Designing an antibody against the YjdM C-terminal domain

The surface covered by this antibody Fv, on a bacterial YjdM C-terminal domain-containing protein, ran from the target's N-terminus across neighbouring loops and strands, mixing small hydrophobic side chains with acidic and basic ones. Every structure and outcome here was computed, and none was tested at the bench.

Target: MSDIVVKDSNGTVLVDGDSVTTVKDLKVKGTSETLKRGTLVKNIRLTGRAGEIECNTKKVKGLVLRTEFLKKA

Starting design: VH: EVQLVQSGAEVKKPGESLKISCKGSGYKSTDFNIGWVRQMPGKGLEWMGMIHLDTSNIRYSPSFQGQVTISADKSITTAYLQWSSLKASDTAMYYCARFRVTYNGRFLDPWGQGTLVTVSS VL: DIVMTQTPLSSPVTLGQPASISCRSSQSLVRTGGNVYLSWLQQRPGQPPRLLIYKASNRASGVPDRFSGSGAGTDFTLKISRVEAEDVGVYYCMQTTEWPYTFGGGTKVEIK

Structure prediction before any mutation:
Amino acid sequence: MSDIVVKDSNGTVLVDGDSVTTVKDLKVKGTSETLKRGTLVKNIRLTGRAGEIECNTKKVKGLVLRTEFLKKA
Amino acid sequence: EVQLVQSGAEVKKPGESLKISCKGSGYKSTDFNIGWVRQMPGKGLEWMGMIHLDTSNIRYSPSFQGQVTISADKSITTAYLQWSSLKASDTAMYYCARFRVTYNGRFLDPWGQGTLVTVSS
Amino acid sequence: DIVMTQTPLSSPVTLGQPASISCRSSQSLVRTGGNVYLSWLQQRPGQPPRLLIYKASNRASGVPDRFSGSGAGTDFTLKISRVEAEDVGVYYCMQTTEWPYTFGGGTKVEIK
């Protein structure tokens, strides 16, 4: 099987270590945290699944975000 | 057969510059990462940094940030590791390896054959 | 940084006998979907490293079934069920969970 290619909401390729910004407010399920539109998320990690990335916030390690709500910074 | 082929061994003096290469052969695309790993004589493996060939996105391990430059030329499927001013402590074997992300994991495969860099007066 | 601690440092083994190598991480290596981003590498004398095990327990292509990996969370083991002469070398664990990716210090397997 080929390596997974992951793209942001604009079709731009995302790789490990990229930074992304949110294109809308994203409620972090199970917490009081909301990633407001335009929030910079650094040091993303590819999960081996298309359409998603994984990141850490101060409160949540391993938070999964859908790439349709992200734009490569 | 896909493989990574590194440039040949180097003998240098302190203060000289150096650029070594890691060329992918047999690959159908440049949408993948090449990592650089140092092994000092008689020592273990140390991750130096990584570059995505297609986008030129680079990450350095903190201890190597500012110490080396990683670059790529995707038109020839090649990554580079370079020093502007070598030190005797740069004497080591330098490996490149492909960093893969698949449904089944995240790992380094294949590895290049290594480039021995010797820096001495 | 995630620290990877390997024991033993050296493992002299009689031909045909088992060997067992331990790797412990300073943090859990389990991530999305229960995946464990731990690899084992073999470096034979004078050769580059080669992938043996990925995702803690999966053998890479061409790796004999006498090699097995196990473990979860922070504690991982590589076993060689019957050591052969070609198994001499240094074995490294490696995590690719969090940057910077890190290696264990290595375990030398040698025939006594």
């Amino acid at each position: 099987m080929s390596d997974i290619v992951v793209k942001d909401s604009n079709g731009t390729v995302l790789v490990d270590g990229d930074s992304v910004t949110t294109v809308k407010d994203l409620k972090v399920k199970g917490t009081s945290e909301t990633l407001k539109r335009g929030t910079l998320v650094k040091n993303i990690r590819l999960t081996g699944r298309a359409g998603e990335i994984e990141c850490n916030t101060k409160k949540v390690k391993g938070l999964v975000l859908r790439t349709e709500f992200l734009k490569k910074a | 057969e896909v493989q990574l082929v590194q440039s040949g061994a180097e003998v240098k003096k302190p203060g000289e510059s150096l650029k070594i290469s890691c060329k992918g052969s047999g690959y159908k695309s440049t949408d993948f990462n090449i990592g650089w790993v140092r092994q000092m004589p008689g020592k273990g493996l140390e991750w130096m940094g990584m570059i995505h060939l297609d986008t030129s996105n680079i990450r350095y391990s903190p201890s190597f940030q500012g110490q080396v430059t990683i670059s790529a030329d995707k038109s020839i499927t090649t990554a580079y590791l370079q020093w502007s001013s070598l030190k005797a402590s740069d004497t080591a074997m330098y490996y490149c390896a492909r960093f893969r992300v698949t449904y089944n994991g995240r790992f380094l495969d294949p590895w290049g054959q290594g480039t021995l860099v010797t820096v001495s007066s | 940084d995630i620290v990877m601690t390997q024991t033993p440092l050296s493992s002299p083994v009689t031909l045909g006998q088992p060997a067992s190598i331990s790797c412990r991480s300073s943090q859990s290596l389990v991530r999305t979907g229960g995946n464990v981003y731990l690899s084992w590498l073999q470096q034979r004398p004078g050769q580059p490293p080669r992938l043996l095990i990925y995702k803690a327990s999966n053998r890479a292509s061409g790796v004999p079934d006498r090699f097995s990996g196990s473990g979860a969370g922070t504690d991982f083991t590589l076993k060689i069920s019957r050591v052969e002469a070609e198994d001499v070398g240094v074995y490294y664990c490696m995590q690719t969970t969090e940057w910077p990716y890190t290696f264990g210090g290595g375990t030398k397997v040698e025939i006594k």

Numbering is sequential along each chain. HC and LC mark the binder's heavy (VH) and light (VL) chains, and residues without either label are the target's. At the start, the HC lay over D3, I4, L46 and the loop from V15 to D18, while the LC reached D16, R45, E54, N56 and K61. Each step was made on, and compared with, the best design so far, called the parent.

1. G to Y at position 33 of the LC raised predicted affinity. The glycine, in CDR-L1, had made no lasting contact. The tyrosine lay against R49 and E52 and hydrogen bonded to E52, a natural arrangement for a flat ring with a polar tip, and LC T32 settled against V64. This design became the parent.

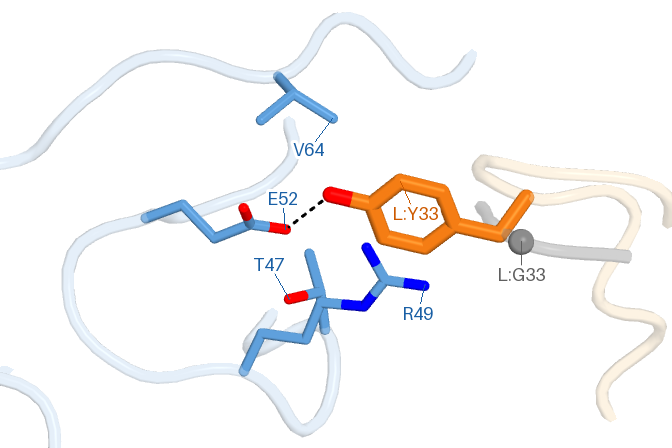
G to Y at LC position 33 with T47, R49, E52 and V64, showing the old side chain in gray, the new one in orange and target residues in blue. Only one of the repeated predictions is pictured each time, with dashes for its possible hydrogen bonds; some don't hold up in repeat predictions, and the text doesn't count them.

2. With V to W at position 101 of the HC, predicted affinity was lower. This CDR-H3 residue kept its backbone hydrogen bond with I4 and its contact with L46, and now reached D16. Despite some gains elsewhere, HC H52 and HC N57 left V15, and HC R98 lost its salt bridge to D3, suggesting that the bulky indole shifted the binder. The valine stayed.

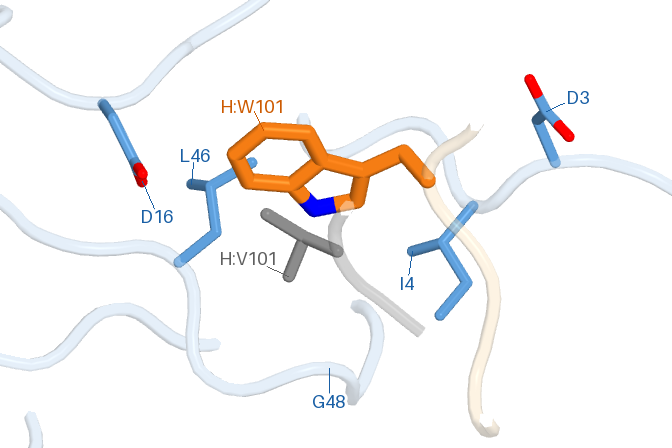
V to W at HC position 101, with D3, I4, D16, L46 and G48.

3. Two HC edits, D to R at position 31 and R to L at position 100, left predicted affinity about the same. HC position 31, in CDR-H1, touched V5 either way. In CDR-H3, the leucine rested on M1, S2 and D3 but gave up the arginine's hydrogen bond to M1 and salt bridge to D3, and HC R98 lost its bridge too. The new packing and a backbone hydrogen bond from HC V101 to D3 may have compensated. Neither edit was kept.

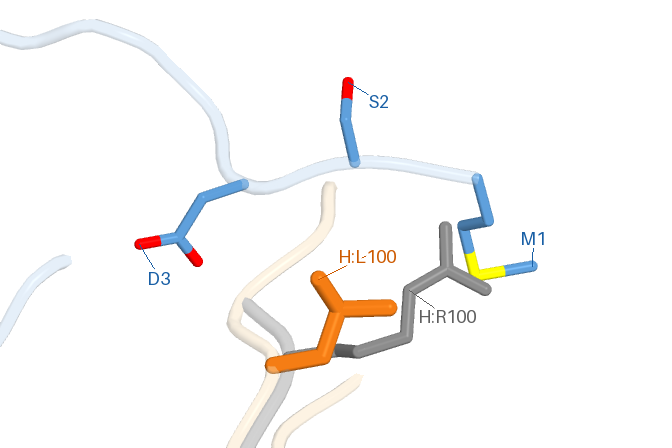
R to L at HC position 100, with M1, S2 and D3.

4. V to F at position 101 of the HC, together with Y to F at position 33 of the LC, gave much lower predicted affinity. The old residues had held I4 and L46, and R49 and E52, respectively. The variant could not be placed reliably on the target, so there were no new contacts to explain the drop, and the parent stood.

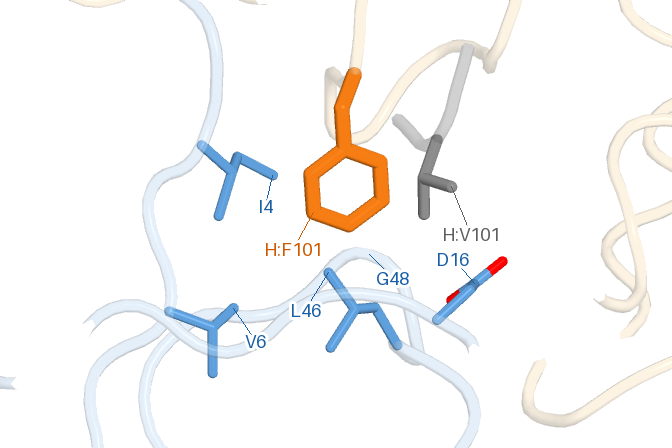
V to F at HC position 101, with I4, V6, D16, L46 and G48.

5. After W to L at position 99 of the LC, predicted affinity was higher. The tryptophan in CDR-L3 had found no consistent partner, whereas the leucine sat against D16, and HC R59 gained a hydrogen bond to the D16 backbone. The smaller residue perhaps let that loop seat better, outweighing the loss of LC contacts with N56 and K61. The edit was carried forward.

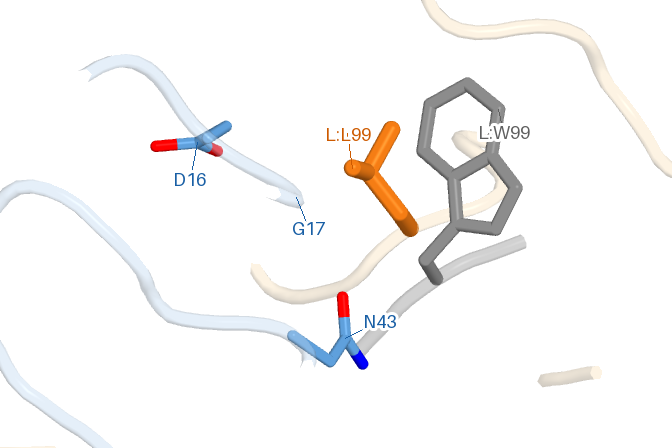
W to L at LC position 99, with D16, G17 and N43.

6. Y to F at position 33 of the LC, this time alone, lowered predicted affinity. The ring still lay on R49 and E52, but the hydrogen bond to E52 was gone. Since the two residues differ only by a hydroxyl, that bond probably contributed in its own right. The tyrosine was retained.

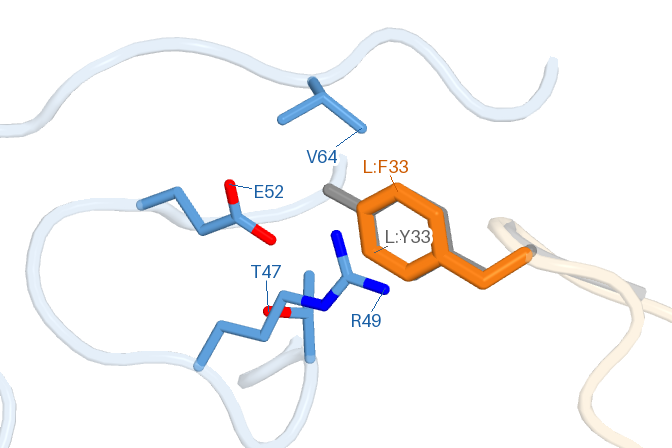
Y to F at LC position 33, with T47, R49, E52 and V64.

7. Y to R at position 103 of the HC made little difference to predicted affinity. Both side chains only grazed I4 and G48 from CDR-H3, so there was apparently little to lose and no partner for the new charge. The parent was unchanged.

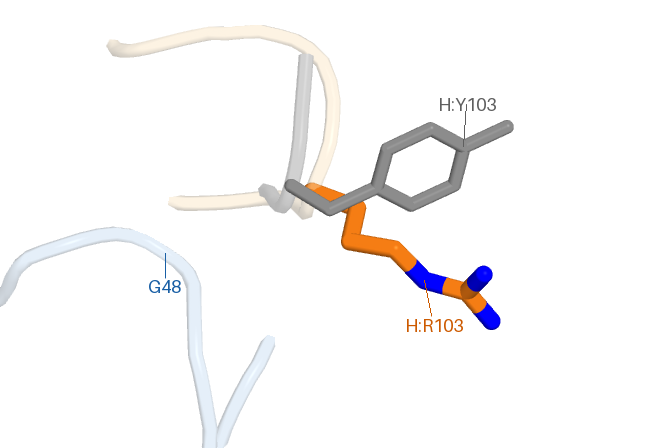
Y to R at HC position 103, with G48.

8. With Y to D at position 33 of the LC, predicted affinity was far lower. The aspartate kept none of the tyrosine's hold on R49 and E52, probably because it was too short and carried the same charge as E52. HC contacts with V15 and M1 also went, and a new salt bridge from LC R31 to E54 did not rescue the design. It was dropped.

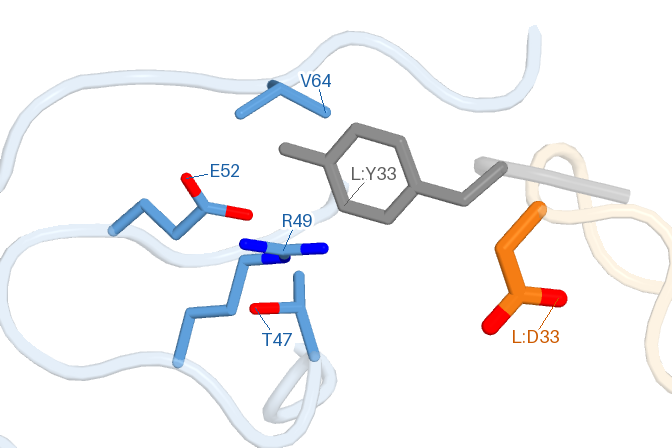
Y to D at LC position 33, with T47, R49, E52 and V64.

9. This step paired R to L at position 100 of the HC with Y to W at position 33 of the LC, and predicted affinity was much lower. The tryptophan reproduced the tyrosine's contacts, including the hydrogen bond to E52. The leucine still touched D3, but the bond to M1 and the salt bridges from HC R100 and HC R98 to D3 were lost. Similar losses had been tolerated in step 3, so neither edit could be blamed alone. Both were discarded.

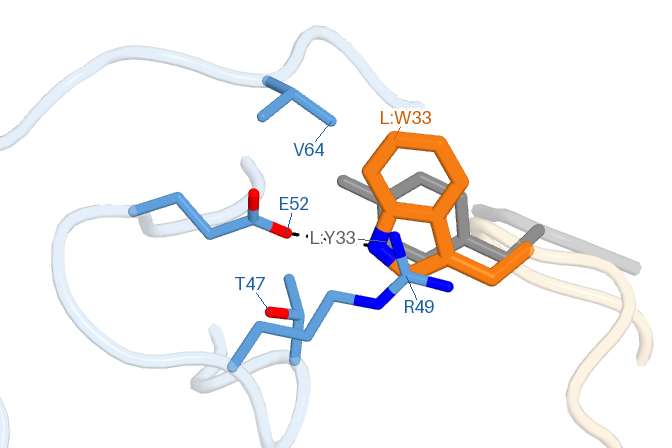
Y to W at LC position 33, with T47, R49, E52 and V64.

10. M to N at position 50 of the HC left predicted affinity essentially level. The methionine, in CDR-H2, had only brushed D16, so little seemed lost when the asparagine made no stable contact. HC H52 picked up V13 without evident benefit, and the edit was not kept.

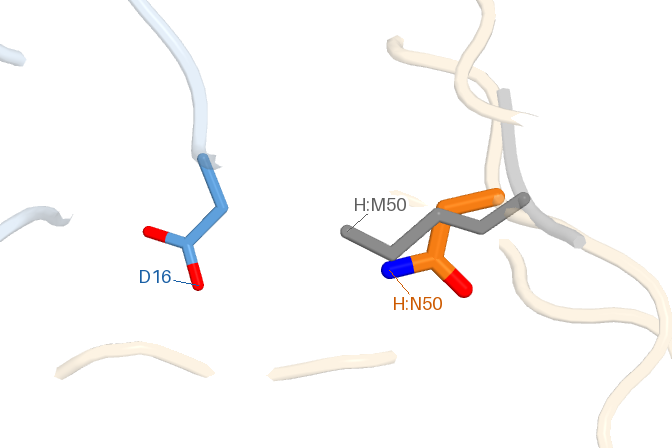
M to N at HC position 50, with D16.

11. In the HC, M to W at position 50 and H to W at position 52 together lowered predicted affinity. HC W50 pressed on V15 and D16, and HC W52 touched V15 as the histidine had. However, HC D31 came off V5 and LC R31 stopped resting on E54, as though the large rings had propped the interface open. The parent stood.

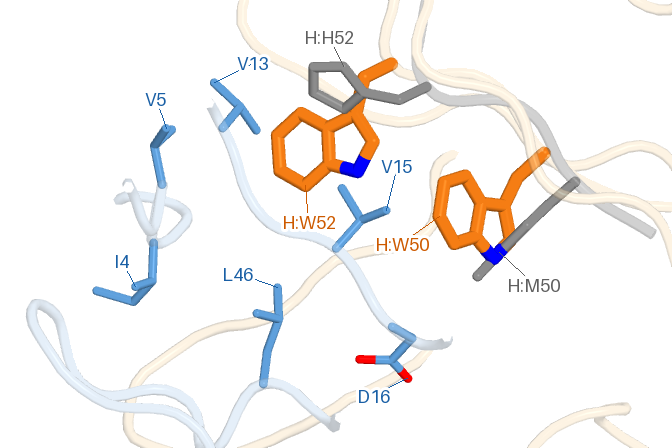
M to W at HC position 50 and H to W at HC position 52, with I4, V5, V13, V15, D16 and L46.

12. Two LC edits, Y to W at position 33 and Y to R at position 101, gave lower predicted affinity. The tryptophan again held R49 and E52, and the arginine in CDR-L3 replaced a hydrogen bond to D16 with a salt bridge. Meanwhile HC R59 lost its bond to the D16 backbone, and HC packing on V5 and D3 fell away. Those losses may have been the cost, though either edit could have caused them. Neither was kept.

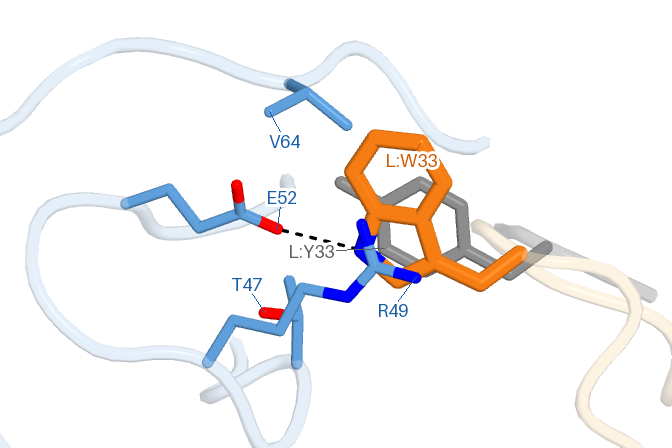
Y to W at LC position 33, with T47, R49, E52 and V64.

13. When the HC took H to N at position 52 and R to G at position 98, predicted affinity was far lower. The asparagine scarcely reached V15, where the histidine had rested, and the glycine in CDR-H3 could not replace the salt bridge to D3. Contacts with V5 and M1 went as well. Weakening two patches at once plausibly explained the size of the drop, and the pair was discarded.

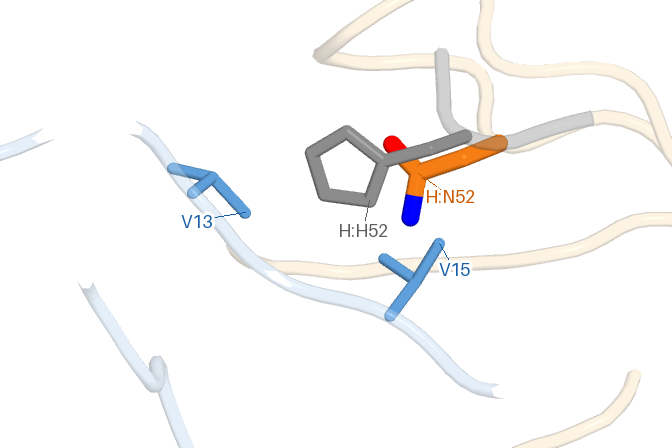
H to N at HC position 52, with V13 and V15.

14. N to F at position 33 of the HC lowered predicted affinity. The asparagine in CDR-H1 had only skimmed V15, and the phenylalanine made fuller contact with it. A ring on a valine is ordinarily a reasonable match, so the contacts did not explain this result. The asparagine stayed.

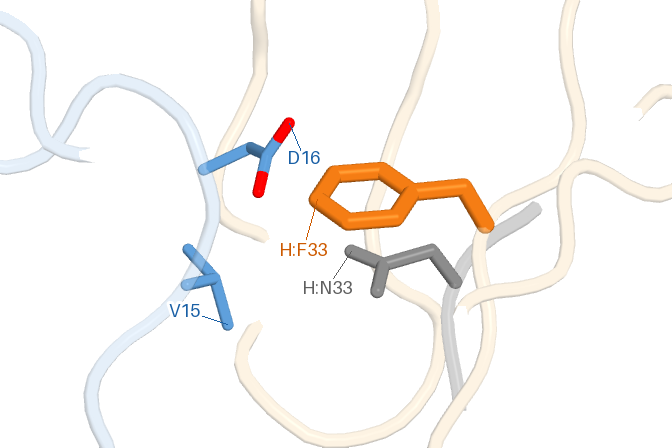
N to F at HC position 33, with V15 and D16.

15. Y to G at position 33 of the LC restored the starting residue, and predicted affinity was much lower. With no side chain, this position lost R49 and E52 entirely, and LC R31 no longer lay against E54. The tyrosine, which may also have steadied its loop, remained in the parent.

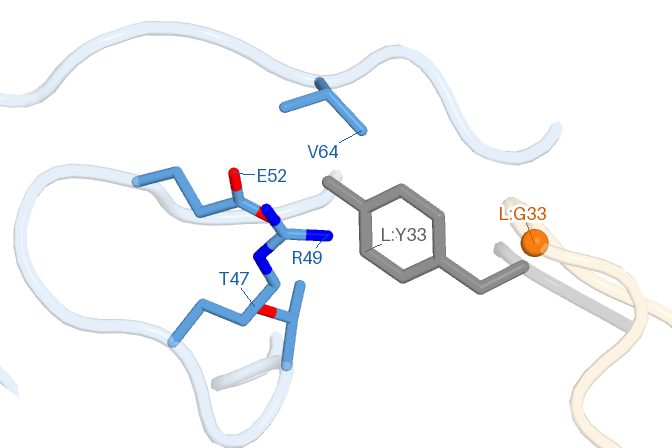
Y to G at LC position 33, with T47, R49, E52 and V64.

16. With T to S at position 97 and E to D at position 98, both in the LC, predicted affinity was higher. Both old CDR-L3 residues had only brushed R45. The serine did likewise, but the aspartate formed a salt bridge with it. LC L99 also reached R45, and LC R31 gained a salt bridge to E54. An acid here may have eased the repulsion between R45 and the nearby LC R31 and HC R106, although neither edit was tried alone. Both were carried forward.

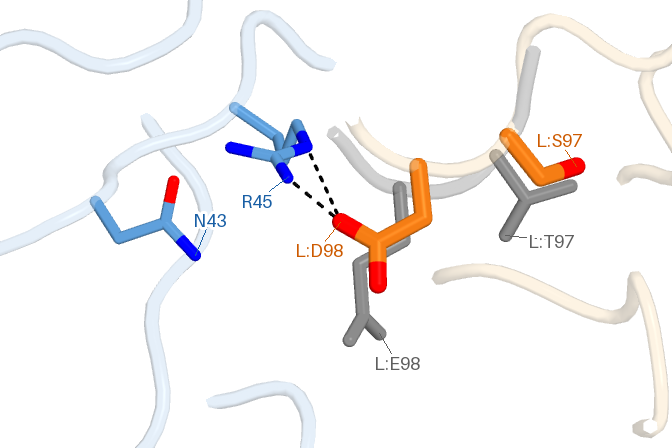
T to S at LC position 97 and E to D at LC position 98, with N43 and R45.

17. After T to V at position 32 of the LC, predicted affinity hardly moved. The valine kept the backbone hydrogen bond to E54 and the packing on E54 and V64. It traded the threonine's side-chain hydrogen bonds to E54 and G62 for packing on T47 and G62, apparently an even exchange. The threonine was retained.

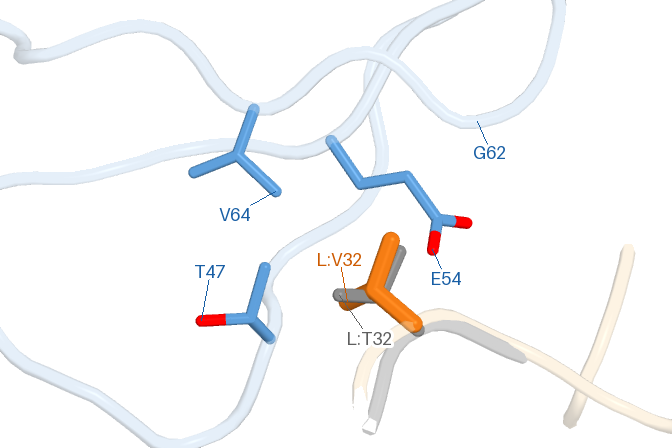
T to V at LC position 32, with T47, E54, G62 and V64.

18. D to N at position 31 of the HC resulted in lower predicted affinity. Both residues lay against V5, so the contacts offered no explanation. Loss of negative charge was not a convincing reason either, since arginine had been tolerated here within the paired edits of step 3. The edit was dropped.

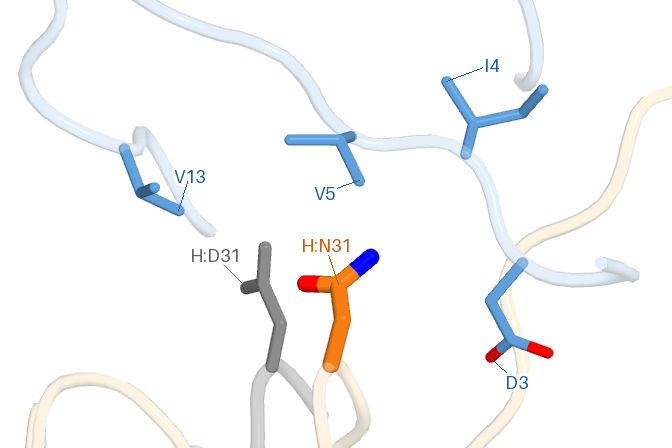
D to N at HC position 31, with D3, I4, V5 and V13.

The best design was the one from step 16, with a confidently modelled interface and much higher predicted affinity than the start. All its edits were in the LC: G to Y at position 33, T to S at position 97, E to D at position 98 and W to L at position 99.

Final design: VH: EVQLVQSGAEVKKPGESLKISCKGSGYKSTDFNIGWVRQMPGKGLEWMGMIHLDTSNIRYSPSFQGQVTISADKSITTAYLQWSSLKASDTAMYYCARFRVTYNGRFLDPWGQGTLVTVSS VL: DIVMTQTPLSSPVTLGQPASISCRSSQSLVRTYGNVYLSWLQQRPGQPPRLLIYKASNRASGVPDRFSGSGAGTDFTLKISRVEAEDVGVYYCMQTSDLPYTFGGGTKVEIK

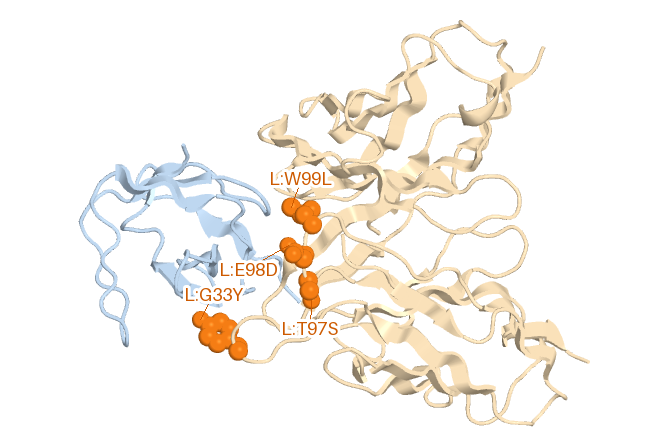
The whole final complex, with the target in pale blue, the binder in pale orange and the side chains that differ from the start as orange spheres.

Against this target, the predictions most clearly favored tyrosine at LC position 33, with a ring to cover R49 and E52 and a hydroxyl to bond to E52. Phenylalanine fell short there, and aspartate and glycine fell far short. They also favored leucine over tryptophan at LC position 99 beside D16, and the pair LC S97 and LC D98, which placed an acid against R45. LC position 32 accepted threonine or valine.

In the HC, the favored design kept arginines at positions 98 and 100 facing D3, a compact valine at position 101 pairing with the I4 backbone, and histidine at position 52 on V13 and V15, though much of that evidence came from paired edits. HC R59, HC R106 and LC Y101 supplied polar partners for D16 and D18. The predictions argued against adding large aromatics at HC positions 33 or 101, or at 50 and 52 together, where extra local contact came with lower predicted affinity.